Scientist: The target is a DUF4442 domain-containing protein.

Target sequence: MSELTSFNLYTFFKLPSAWWAGVRVTKLDDIHAEVAVKHRWVNQNPFGSMFWAVQGMAAELSTAVFLMYTIKKSKQAVSMLVRKNQAVFRKKAKGLVKFHCTQGTDAIDAVNKAIKSGDTVAITLKSVGTDAFGDIVSEFEFEWSLKKKSK

Starting binder: DDDFTFNLDDFYDDDDGDGDGLRLTVNNVDDLIDAVRAQFNEPYSYLYNYFKKSGLMSDKELDEYFKDQYDDYEDILDDLYEERDQ

Predicted complex (target, then binder):
């Protein structure tokens, strides 16, 4: 079973708002993650665009998958929490939008640091949403807090 | 490692640990296939019929959205069927 299928099963069972909004993990390796979502009636805003929070769900997941995958591989109990987020919206999000995070190495390093030190580690991960024309529609930053649990 | 296992909690431990969320551990792929089908088909059919009957979506909007949902569900099942056949 592929890692993409594993994450989309996770979305289906644990993140129903993301699943039914159409949010899907479409690429994951050690450096790159991609989360796709199509603009549809169910995830629209009243201005002919994808609702900002749906963009946020996809963007967040594109950063979270690195942390989740690394924690799974470590077999350690590590908590993750978004402390802060911010976004810039540049274009109406229509059609197929893909959210990319390229900070896999930084995410892996942050998880390993939290495990090794036992201290809370903060890492800011960025996600850029592009449409089918290659235009940036939105840019997100998420500050993640990571802490190894004593279990 | 020769046995199939899927566990939703493998990815991380939650910060609060309240335990109210879904806990899913399955030890064979057939049970996972059954769980995916059961959790998808009822809400899919209900939502489709609701929106079709209500007129809230145009036929085009209805077809676009529900085709996406069904195609993504089938993609998951196809990968699980391949896992079962190995």
């Amino acid at each position: 079973m592929s890692e993409l299928t594993s994450f989309n099963l996770y979305t289906f069972f644990k993140l129903p708002s993301a699943w039914w909004a159409g949010v899907r993990v479409t690429k994951l390796d050690d450096i790159h993650a991609e989360v796709a979502v199509k603009h549809r009636w169910v995830n629209q805003n009243p201005f002919g665009s994808m609702f900002w929070a749906v963009q946020g769900m996809a963007a967040e997941l594109s950063t979270a998958v690195f942390l989740m995958y690394t924690i799974k591989k470590s077999k350690q109990a590590v908590s993750m929490l978004v402390r802060k987020n911010q976004a810039v919206f540049r274009k109406k999000a229509k059609g197929l939008v893909k959210f990319h995070c390229t900070q896999g190495t930084d995410a892996i390093d942050a998880v390993n640091k939290a495990i090794k030190s036992g201290d809370t580690v903060a890492i800011t991960l960025k996600s850029v949403g592009t449409d089918a024309f290659g235009d940036i529609v939105s840019e997100f930053e998420f500050e993640w807090s990571l802490k190894k649990k004593s279990k | 490692d020769d046995d199939f296992t899927f566990n939703l909690d493998d990815f991380y431990d939650d910060d609060d640990g309240d335990g109210d969320g879904l806990r899913l551990t399955v030890n064979n792929v057939d049970d996972l296939i059954d769980a995916v089908r059961a959790q998808f088909n009822e809400p899919y059919s209900y939502l489709y019929n609701y929106f079709k009957k209500s007129g809230l979506m145009s036929d085009k909007e209805l077809d676009e959205y529900f085709k996406d949902q069904y195609d993504d569900y089938e993609d998951i099942l196809d990968d699980l069927y391949e896992e079962r056949d190995q």

Colleague: All structures and binding outcomes here are computed predictions, so experiments might show something different.

Scientist: How do the binder mutations Phe4→Ser, Phe11→Trp, Phe51→Tyr and Glu64→Leu affect binding?

Colleague: Phe11 lies against target Ser6, Phe7, Tyr10, Met68 and Lys72; the others touch target Met1, Trp41 and Arg40, respectively. The predicted effect is very unfavourable. No reliable pose emerges, so contacts cannot explain why.

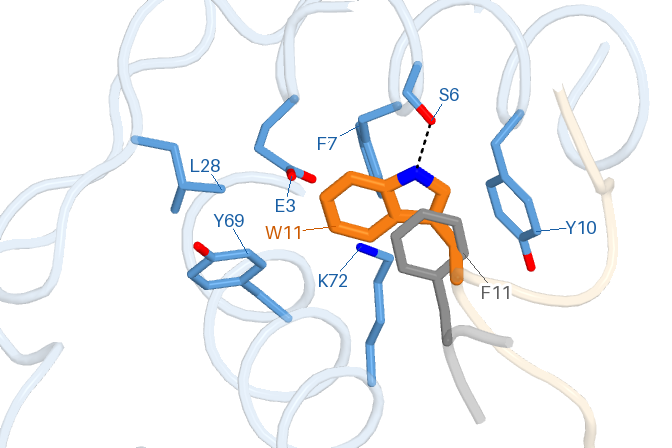
Phe11→Trp near target Phe7, Tyr10 and Lys72, with the old side chain gray, the new orange and target residues blue. Dashes in these pictures mark polar contacts in a single prediction; the description keeps to bonds found in a majority of the models.

Scientist: How does Asp13→Glu, Val36→Ala, Phe40→Tyr and Glu64→Met compare with the reference, our best design so far?

Colleague: Asp13 forms a salt bridge with target Lys149, Val36 and Phe40 cover target Phe12, Phe13 and Trp20, and Glu64 meets Arg40. Modelled binding is far weaker, with no dependable placement. Disturbing the cover over those aromatic rings may contribute.

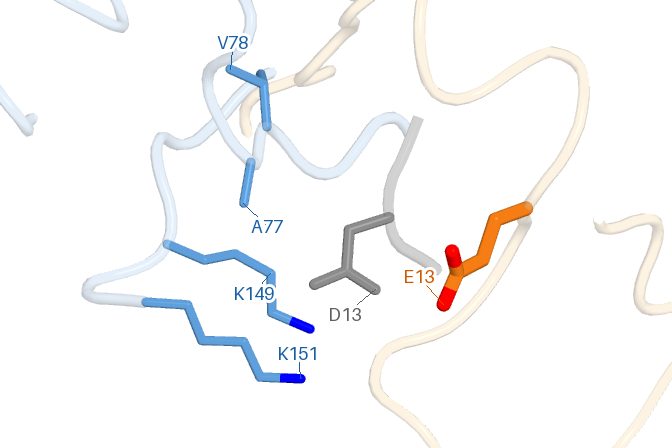
Asp13→Glu, overlaid on the reference pose, near target Ala77 and Lys149.

Scientist: What follows from Asp10→Phe, Phe11→Tyr, Tyr12→Phe and Phe40→Tyr?

Colleague: Beyond the phenylalanine contacts just described, Asp10 touches target Lys72, while Tyr12 hydrogen-bonds to target Tyr10 and touches Met80. Greatly reduced binding is predicted. The pose is uncertain, though burying new hydroxyls could be costly.

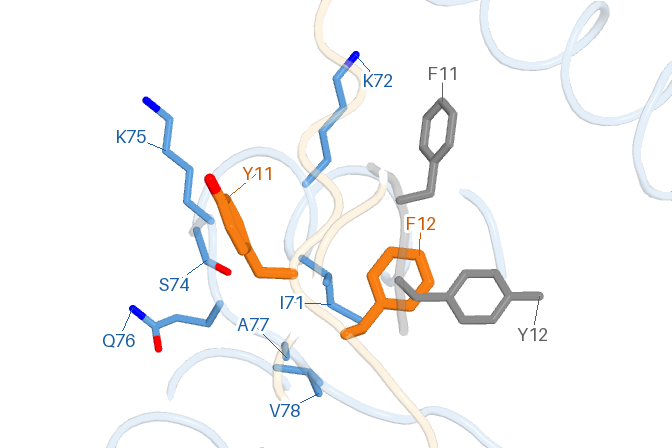
Phe11→Tyr and Tyr12→Phe, overlaid on the reference pose, near target Ile71 and Lys72.

Scientist: What is the effect of Gly17→Asp, Gln39→Thr, Gln69→Pro and Glu83→Thr?

Colleague: Gly17 has no steady partner. Gln39 touches target Phe12 and Phe13, Gln69 hydrogen-bonds to Trp19 and Arg24, and Glu83 to Met1's backbone. Predicted binding suffers. The binder shifts, Thr39 meets target Trp19 and Trp20, and positions 69 and 83 lose their hydrogen bonds. Proline may also distort the second helix.

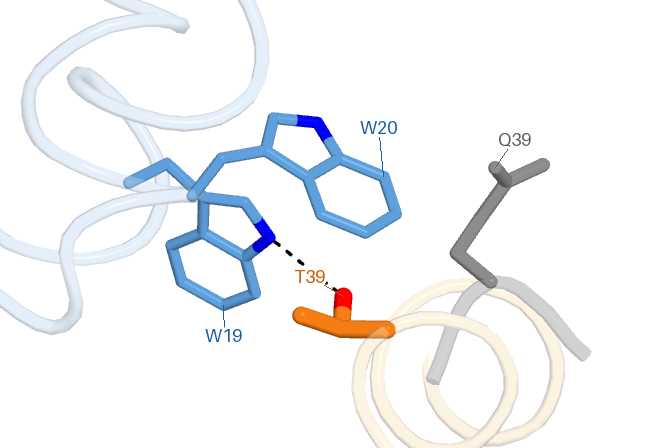
Gln39→Thr beside target Trp19 and Trp20, with the old binder overlaid on the new pose.

Scientist: How does the variant with Tyr12→Phe, Leu22→Asn, Glu64→Gln and Glu83→Asp bind?

Colleague: Loop residue Leu22 rests on target Phe13 and makes a backbone hydrogen bond to Lys14; the others contact target Tyr10, Met80, Arg40 and Met1. It is expected to bind far more weakly than the reference. No clear pose results, but polar asparagine may suit that aromatic surface poorly.

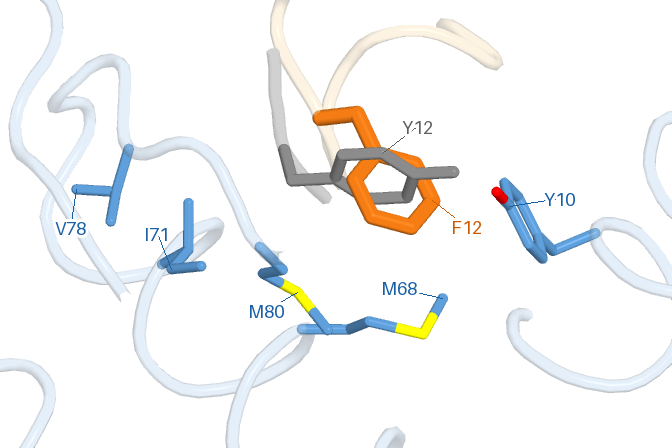
Tyr12→Phe near target Tyr10, Met68 and Met80.

Scientist: And the consequence of Phe4→Tyr, Phe11→Gly, Val36→Ala and Phe40→His?

Colleague: All four originals make nonpolar contacts, including target Met1, Tyr10, Phe13 and Trp20, respectively. Predicted binding is sharply reduced, and the arrangement is unresolved. Removing so much hydrophobic surface is a plausible cause.

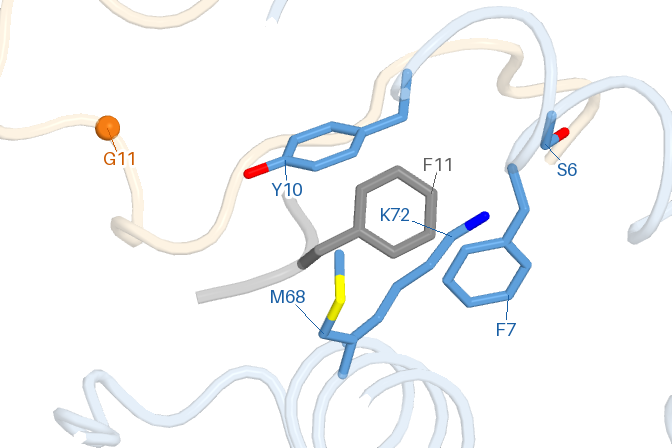
Phe11→Gly, overlaid on the reference pose, near target Phe7, Tyr10 and Met68.

Scientist: What do Phe4→Trp, Gln39→Ser, Gln69→Glu and Leu80→Lys do?

Colleague: Phe4 and Leu80 both touch target Met1, while the glutamines lie against target Phe12, Phe13 and Trp20. The computed effect is strongly unfavourable. Without a trustworthy pose, I can only suspect the new charges beside nonpolar groups.

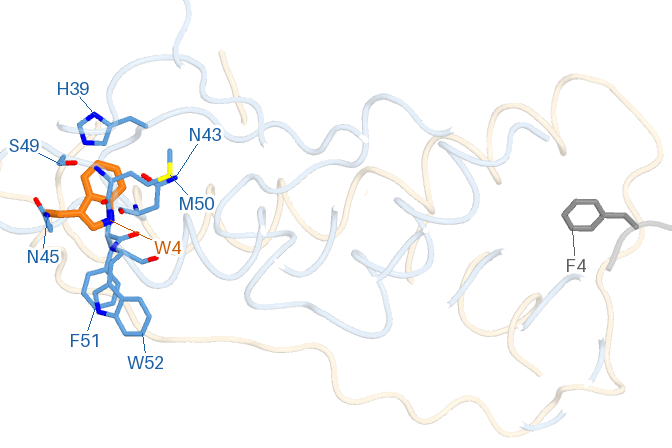
Phe4→Trp, overlaid on the reference pose, near target His39, Phe51 and Trp52.

Scientist: How does Tyr12→Leu, Asp13→Phe, Gly17→Asp and Phe51→Tyr compare?

Colleague: Tyr12 contacts target Tyr10 and Met80, Asp13 meets Ala77 and Lys149, Gly17 is free, and Phe51 touches Trp41. This variant is predicted to bind more tightly and becomes the reference, carrying all four mutations forward. Binder Phe13 now lies on target Met68 and Met80, Tyr51 keeps Trp41, and Leu12 and Asp17 have no steady partners. Covering the methionines may outweigh losing the salt bridges to target Lys149 and Lys14, although no mutation is tested alone.

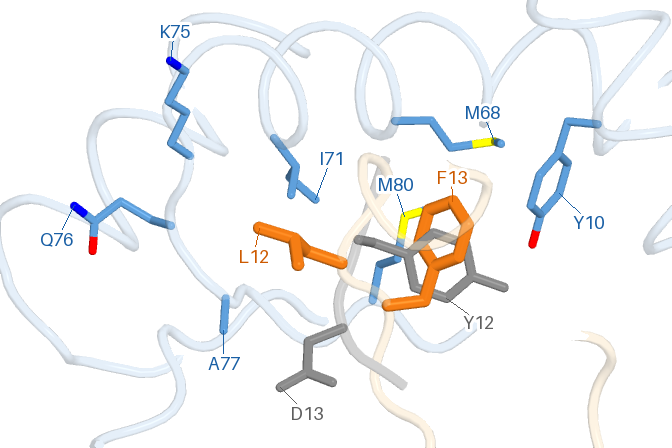
Asp13→Phe and Tyr12→Leu near target Tyr10, Met68 and Met80.

Scientist: What comes of Phe40→Trp, Tyr51→Phe, Glu61→Arg and Gln69→Ala?

Colleague: Phe40 and Gln69 touch target Trp20, and Tyr51 and Glu61 touch target Trp41. Much reduced binding is predicted, with no settled pose. Tryptophan might crowd the interface, and alanine cannot make glutamine's side-chain hydrogen bonds.

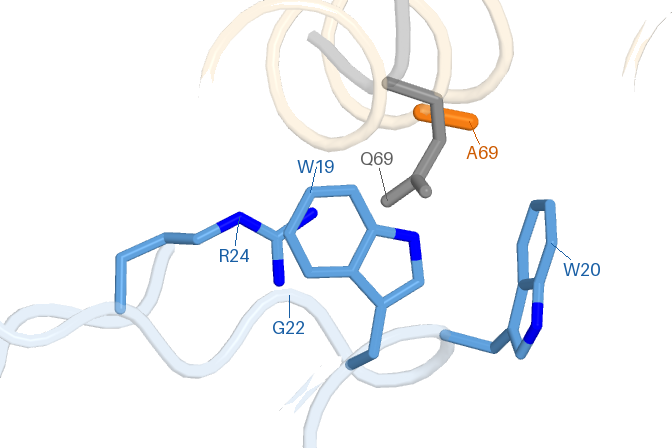
Gln69→Ala, overlaid on the reference pose, near target Trp19, Trp20 and Arg24.

Scientist: How do Asp10→Glu, Phe13→Tyr, Gly21→Ala and Asp72→Glu affect binding?

Colleague: Asp10 touches target Lys72, binder Phe13 covers the methionines, Gly21 grazes target Lys14, and Asp72 meets Trp19 and Arg24. Modelled binding suffers badly. Tyr13 leaves the methionines, and Glu72 keeps its Arg24 salt bridge but loses Trp19. Salt bridges from Glu64 to target Arg40 and Asp68 to target Lys38 also go, so several losses probably add up.

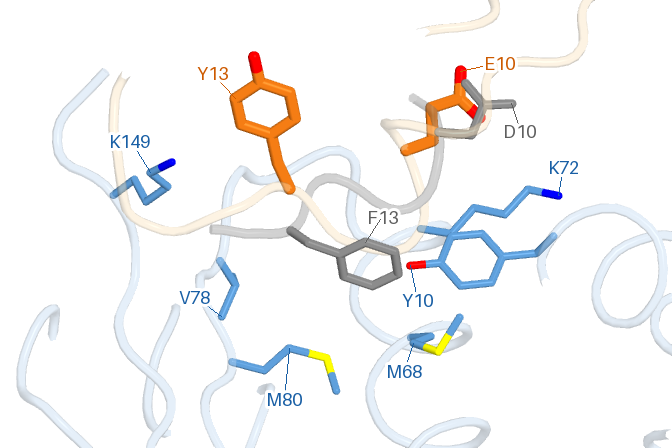
Phe13→Tyr and Asp10→Glu near target Met68, Lys72, Met80 and Lys149.

Scientist: How does the variant with Leu8→Thr, Gln39→Glu, Tyr44→Arg and Gln69→Met bind?

Colleague: Leu8 sits against target Tyr10, Phe13 and Lys14, Gln39 against Phe12 and Phe13, Tyr44 brushes Trp20, and Gln69 bonds to Trp19 and Arg24. Predicted binding is far weaker than the reference's. Placement is unreliable, though charges near the target's aromatic rings may be unwelcome.

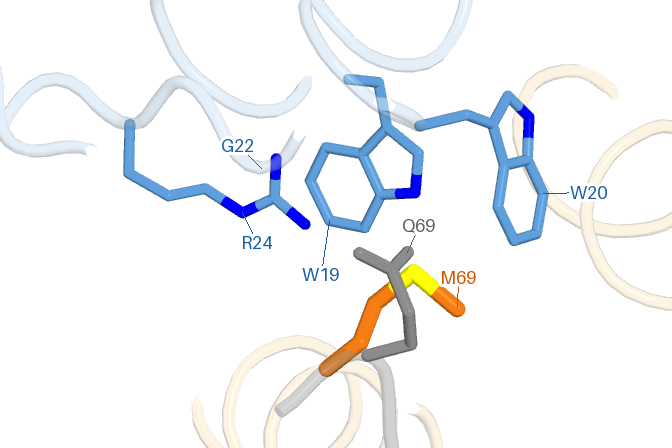
Gln69→Met, overlaid on the reference pose, near target Trp19, Trp20 and Arg24.

Scientist: What follows from Asp9→Glu, Pro43→Thr, Asp59→Lys and Ile76→Met?

Colleague: Neither aspartate has a steady partner. Pro43 touches target Trp20, and Ile76 touches target Asn8, Leu9 and Trp19. Enhanced binding is predicted, so all four mutations enter the reference. Met76 keeps those contacts and adds target Thr5 and Phe12, while Thr43 stays on Trp20; Gln69 loses its bond to Trp19. Flexible methionine may fill the space better, and replacing proline may steady the first helix, but their contributions cannot be separated.

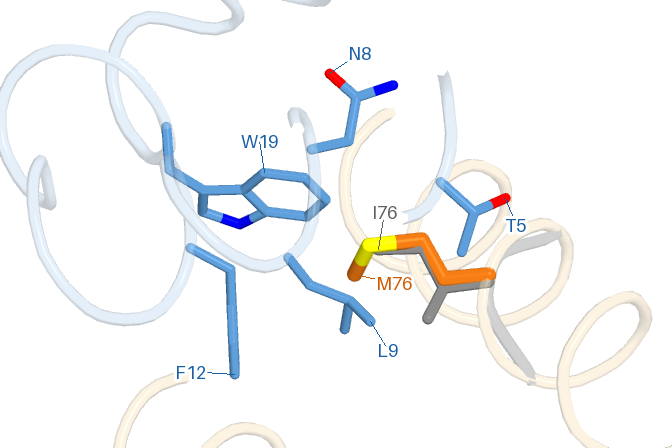
Ile76→Met among target Thr5, Asn8, Leu9, Phe12 and Trp19.

Scientist: What is the effect of Asp15→Trp, Leu32→Val, Val36→Ile and Glu64→Gln?

Colleague: Asp15 and Leu32 only skim the target, Val36 touches target Phe13, and Glu64 pairs with Arg40. The predicted effect is unfavourable. Trp15 gains target Tyr10 and Lys14, and Ile36 adds Phe12, but the pose shifts and binder Phe6 and Leu8 lose contacts. Those losses and the missing salt bridge may outweigh the gains.

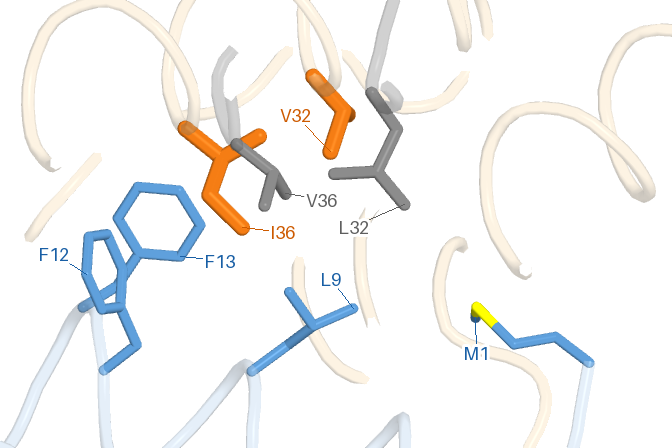
Val36→Ile and Leu32→Val near target Leu9, Phe12 and Phe13.

Scientist: How does Phe4→Leu, Phe11→Ile, Phe13→Leu and Leu56→Ile compare?

Colleague: These binder rings cover target residues including Met1, Tyr10, Met68, Ile71 and Met80, and Leu56 touches Trp41. It is predicted to bind about as well as the reference, which stays. In a shifted pose, Leu4 and Ile11 largely disengage, Leu13 meets target Tyr10, and Ile56 keeps Trp41. The contacts don't explain why binding holds up.

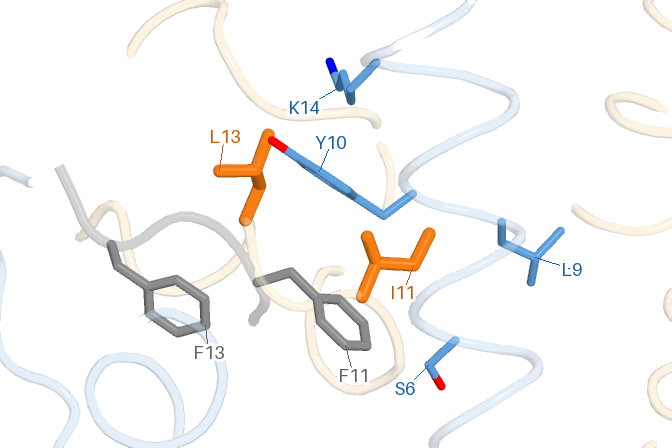
Phe13→Leu and Phe11→Ile near target Leu9 and Tyr10, with the old binder overlaid on the new pose.

Scientist: And the consequence of Phe13→Tyr, Asp15→Glu, Leu32→Arg and Glu83→His?

Colleague: Binder Phe13 covers target Met68, Ile71 and Met80, Asp15 and Leu32 are peripheral, and Glu83 bonds to target Met1. Predicted binding is essentially unaltered, and the reference stays. The binder shifts, Tyr13 meets target Tyr10, and His83 rests on Met1. The new contacts may offset the lost ones.

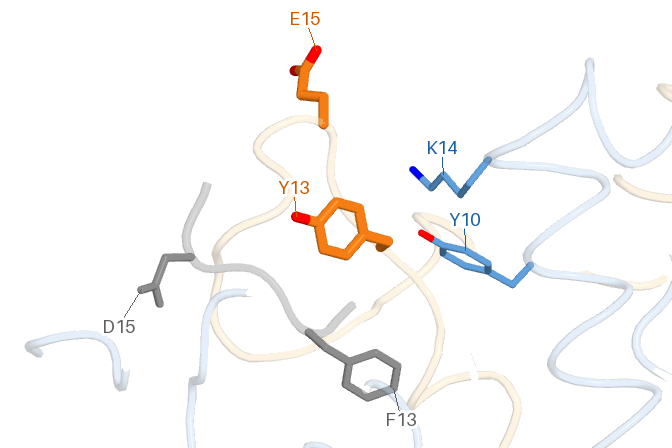
Phe13→Tyr and Asp15→Glu near target Tyr10 and Lys14, with the old binder overlaid on the new pose.

Scientist: What do Phe13→Tyr, Asp14→Ser, Gln39→Leu and Leu56→Ile do?

Colleague: Binder Phe13 covers that same patch, Asp14 grazes target Lys149, Gln39 touches target Phe12 and Phe13, and Leu56 touches Trp41. Computed binding suffers. Leu39 and Ile56 keep their partners, but Tyr13 and Ser14 have none, and Glu64 and Leu80 lose some packing. Uncovering the patch with little compensation may be responsible.

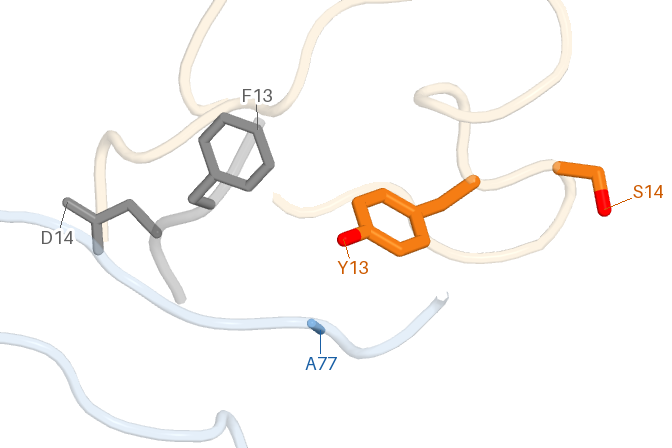
Phe13→Tyr and Asp14→Ser near target Ala77, with the old binder overlaid on the new pose.

Scientist: How does the variant with Ala35→Val, Leu56→Trp, Glu64→Tyr and Asp68→Lys bind?

Colleague: Ala35 brushes target Phe13, and Leu56 touches Trp41. Glu64 and Asp68 form salt bridges with target Arg40, and Asp68 also with Lys38. It is expected to bind far more weakly, with no convincing pose. Removing both acids and facing a basic patch with lysine probably contributes.

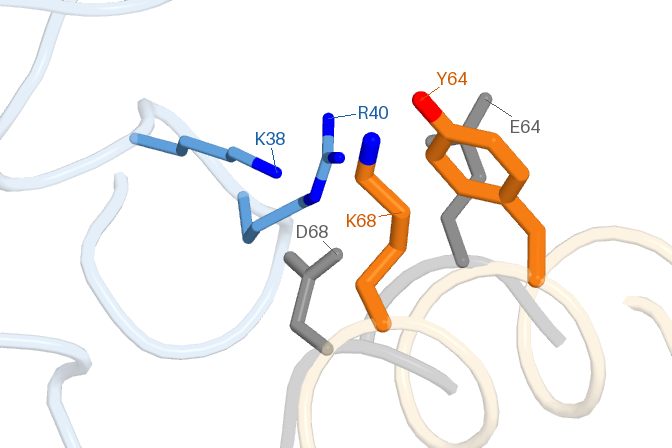
Asp68→Lys and Glu64→Tyr, overlaid on the reference pose, near target Lys38 and Arg40.

Scientist: Which design is best overall?

Colleague: The one combining Tyr12→Leu, Asp13→Phe, Gly17→Asp and Phe51→Tyr with Asp9→Glu, Pro43→Thr, Asp59→Lys and Ile76→Met. It is predicted to bind better than the start, with a confidently modelled interface.

Final binder: DDDFTFNLEDFLFDDDDDGDGLRLTVNNVDDLIDAVRAQFNETYSYLYNYYKKSGLMSKKELDEYFKDQYDDYEDMLDDLYEERDQ

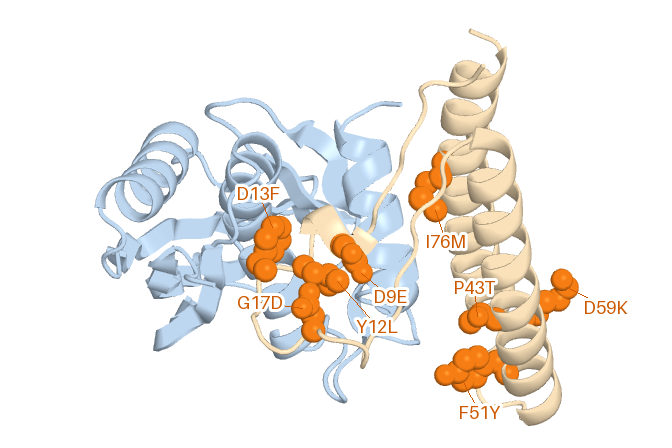
The final complex, target pale blue and binder pale orange, with side chains that differ from the start as orange spheres.

Scientist: What does this target want from a binder?

Colleague: The predictions favour nonpolar cover for its hydrophobic surface. That means binder Phe13 on target Met68, Ile71 and Met80, and Met76 reaching target Leu9, Phe12 and Trp19. Binder Leu8, Leu22 and Val36 cover target Phe13, Phe40 covers target Phe12 and Trp20, and Tyr51 and Leu56 meet target Trp41. They also favour acids at binder positions 64, 68 and 72, facing target Arg40, Lys38 and Arg24, with Gln69 hydrogen-bonding to Arg24.

They argue against removing those acids or replacing binder Gln39, Phe40 or Gln69, since every variant doing so fares worse. The binder's loop rings at 4, 11 and 13 look more negotiable, as smaller hydrophobic residues are tolerated in a shifted pose. Because mutations always come in groups, each preference remains an inference.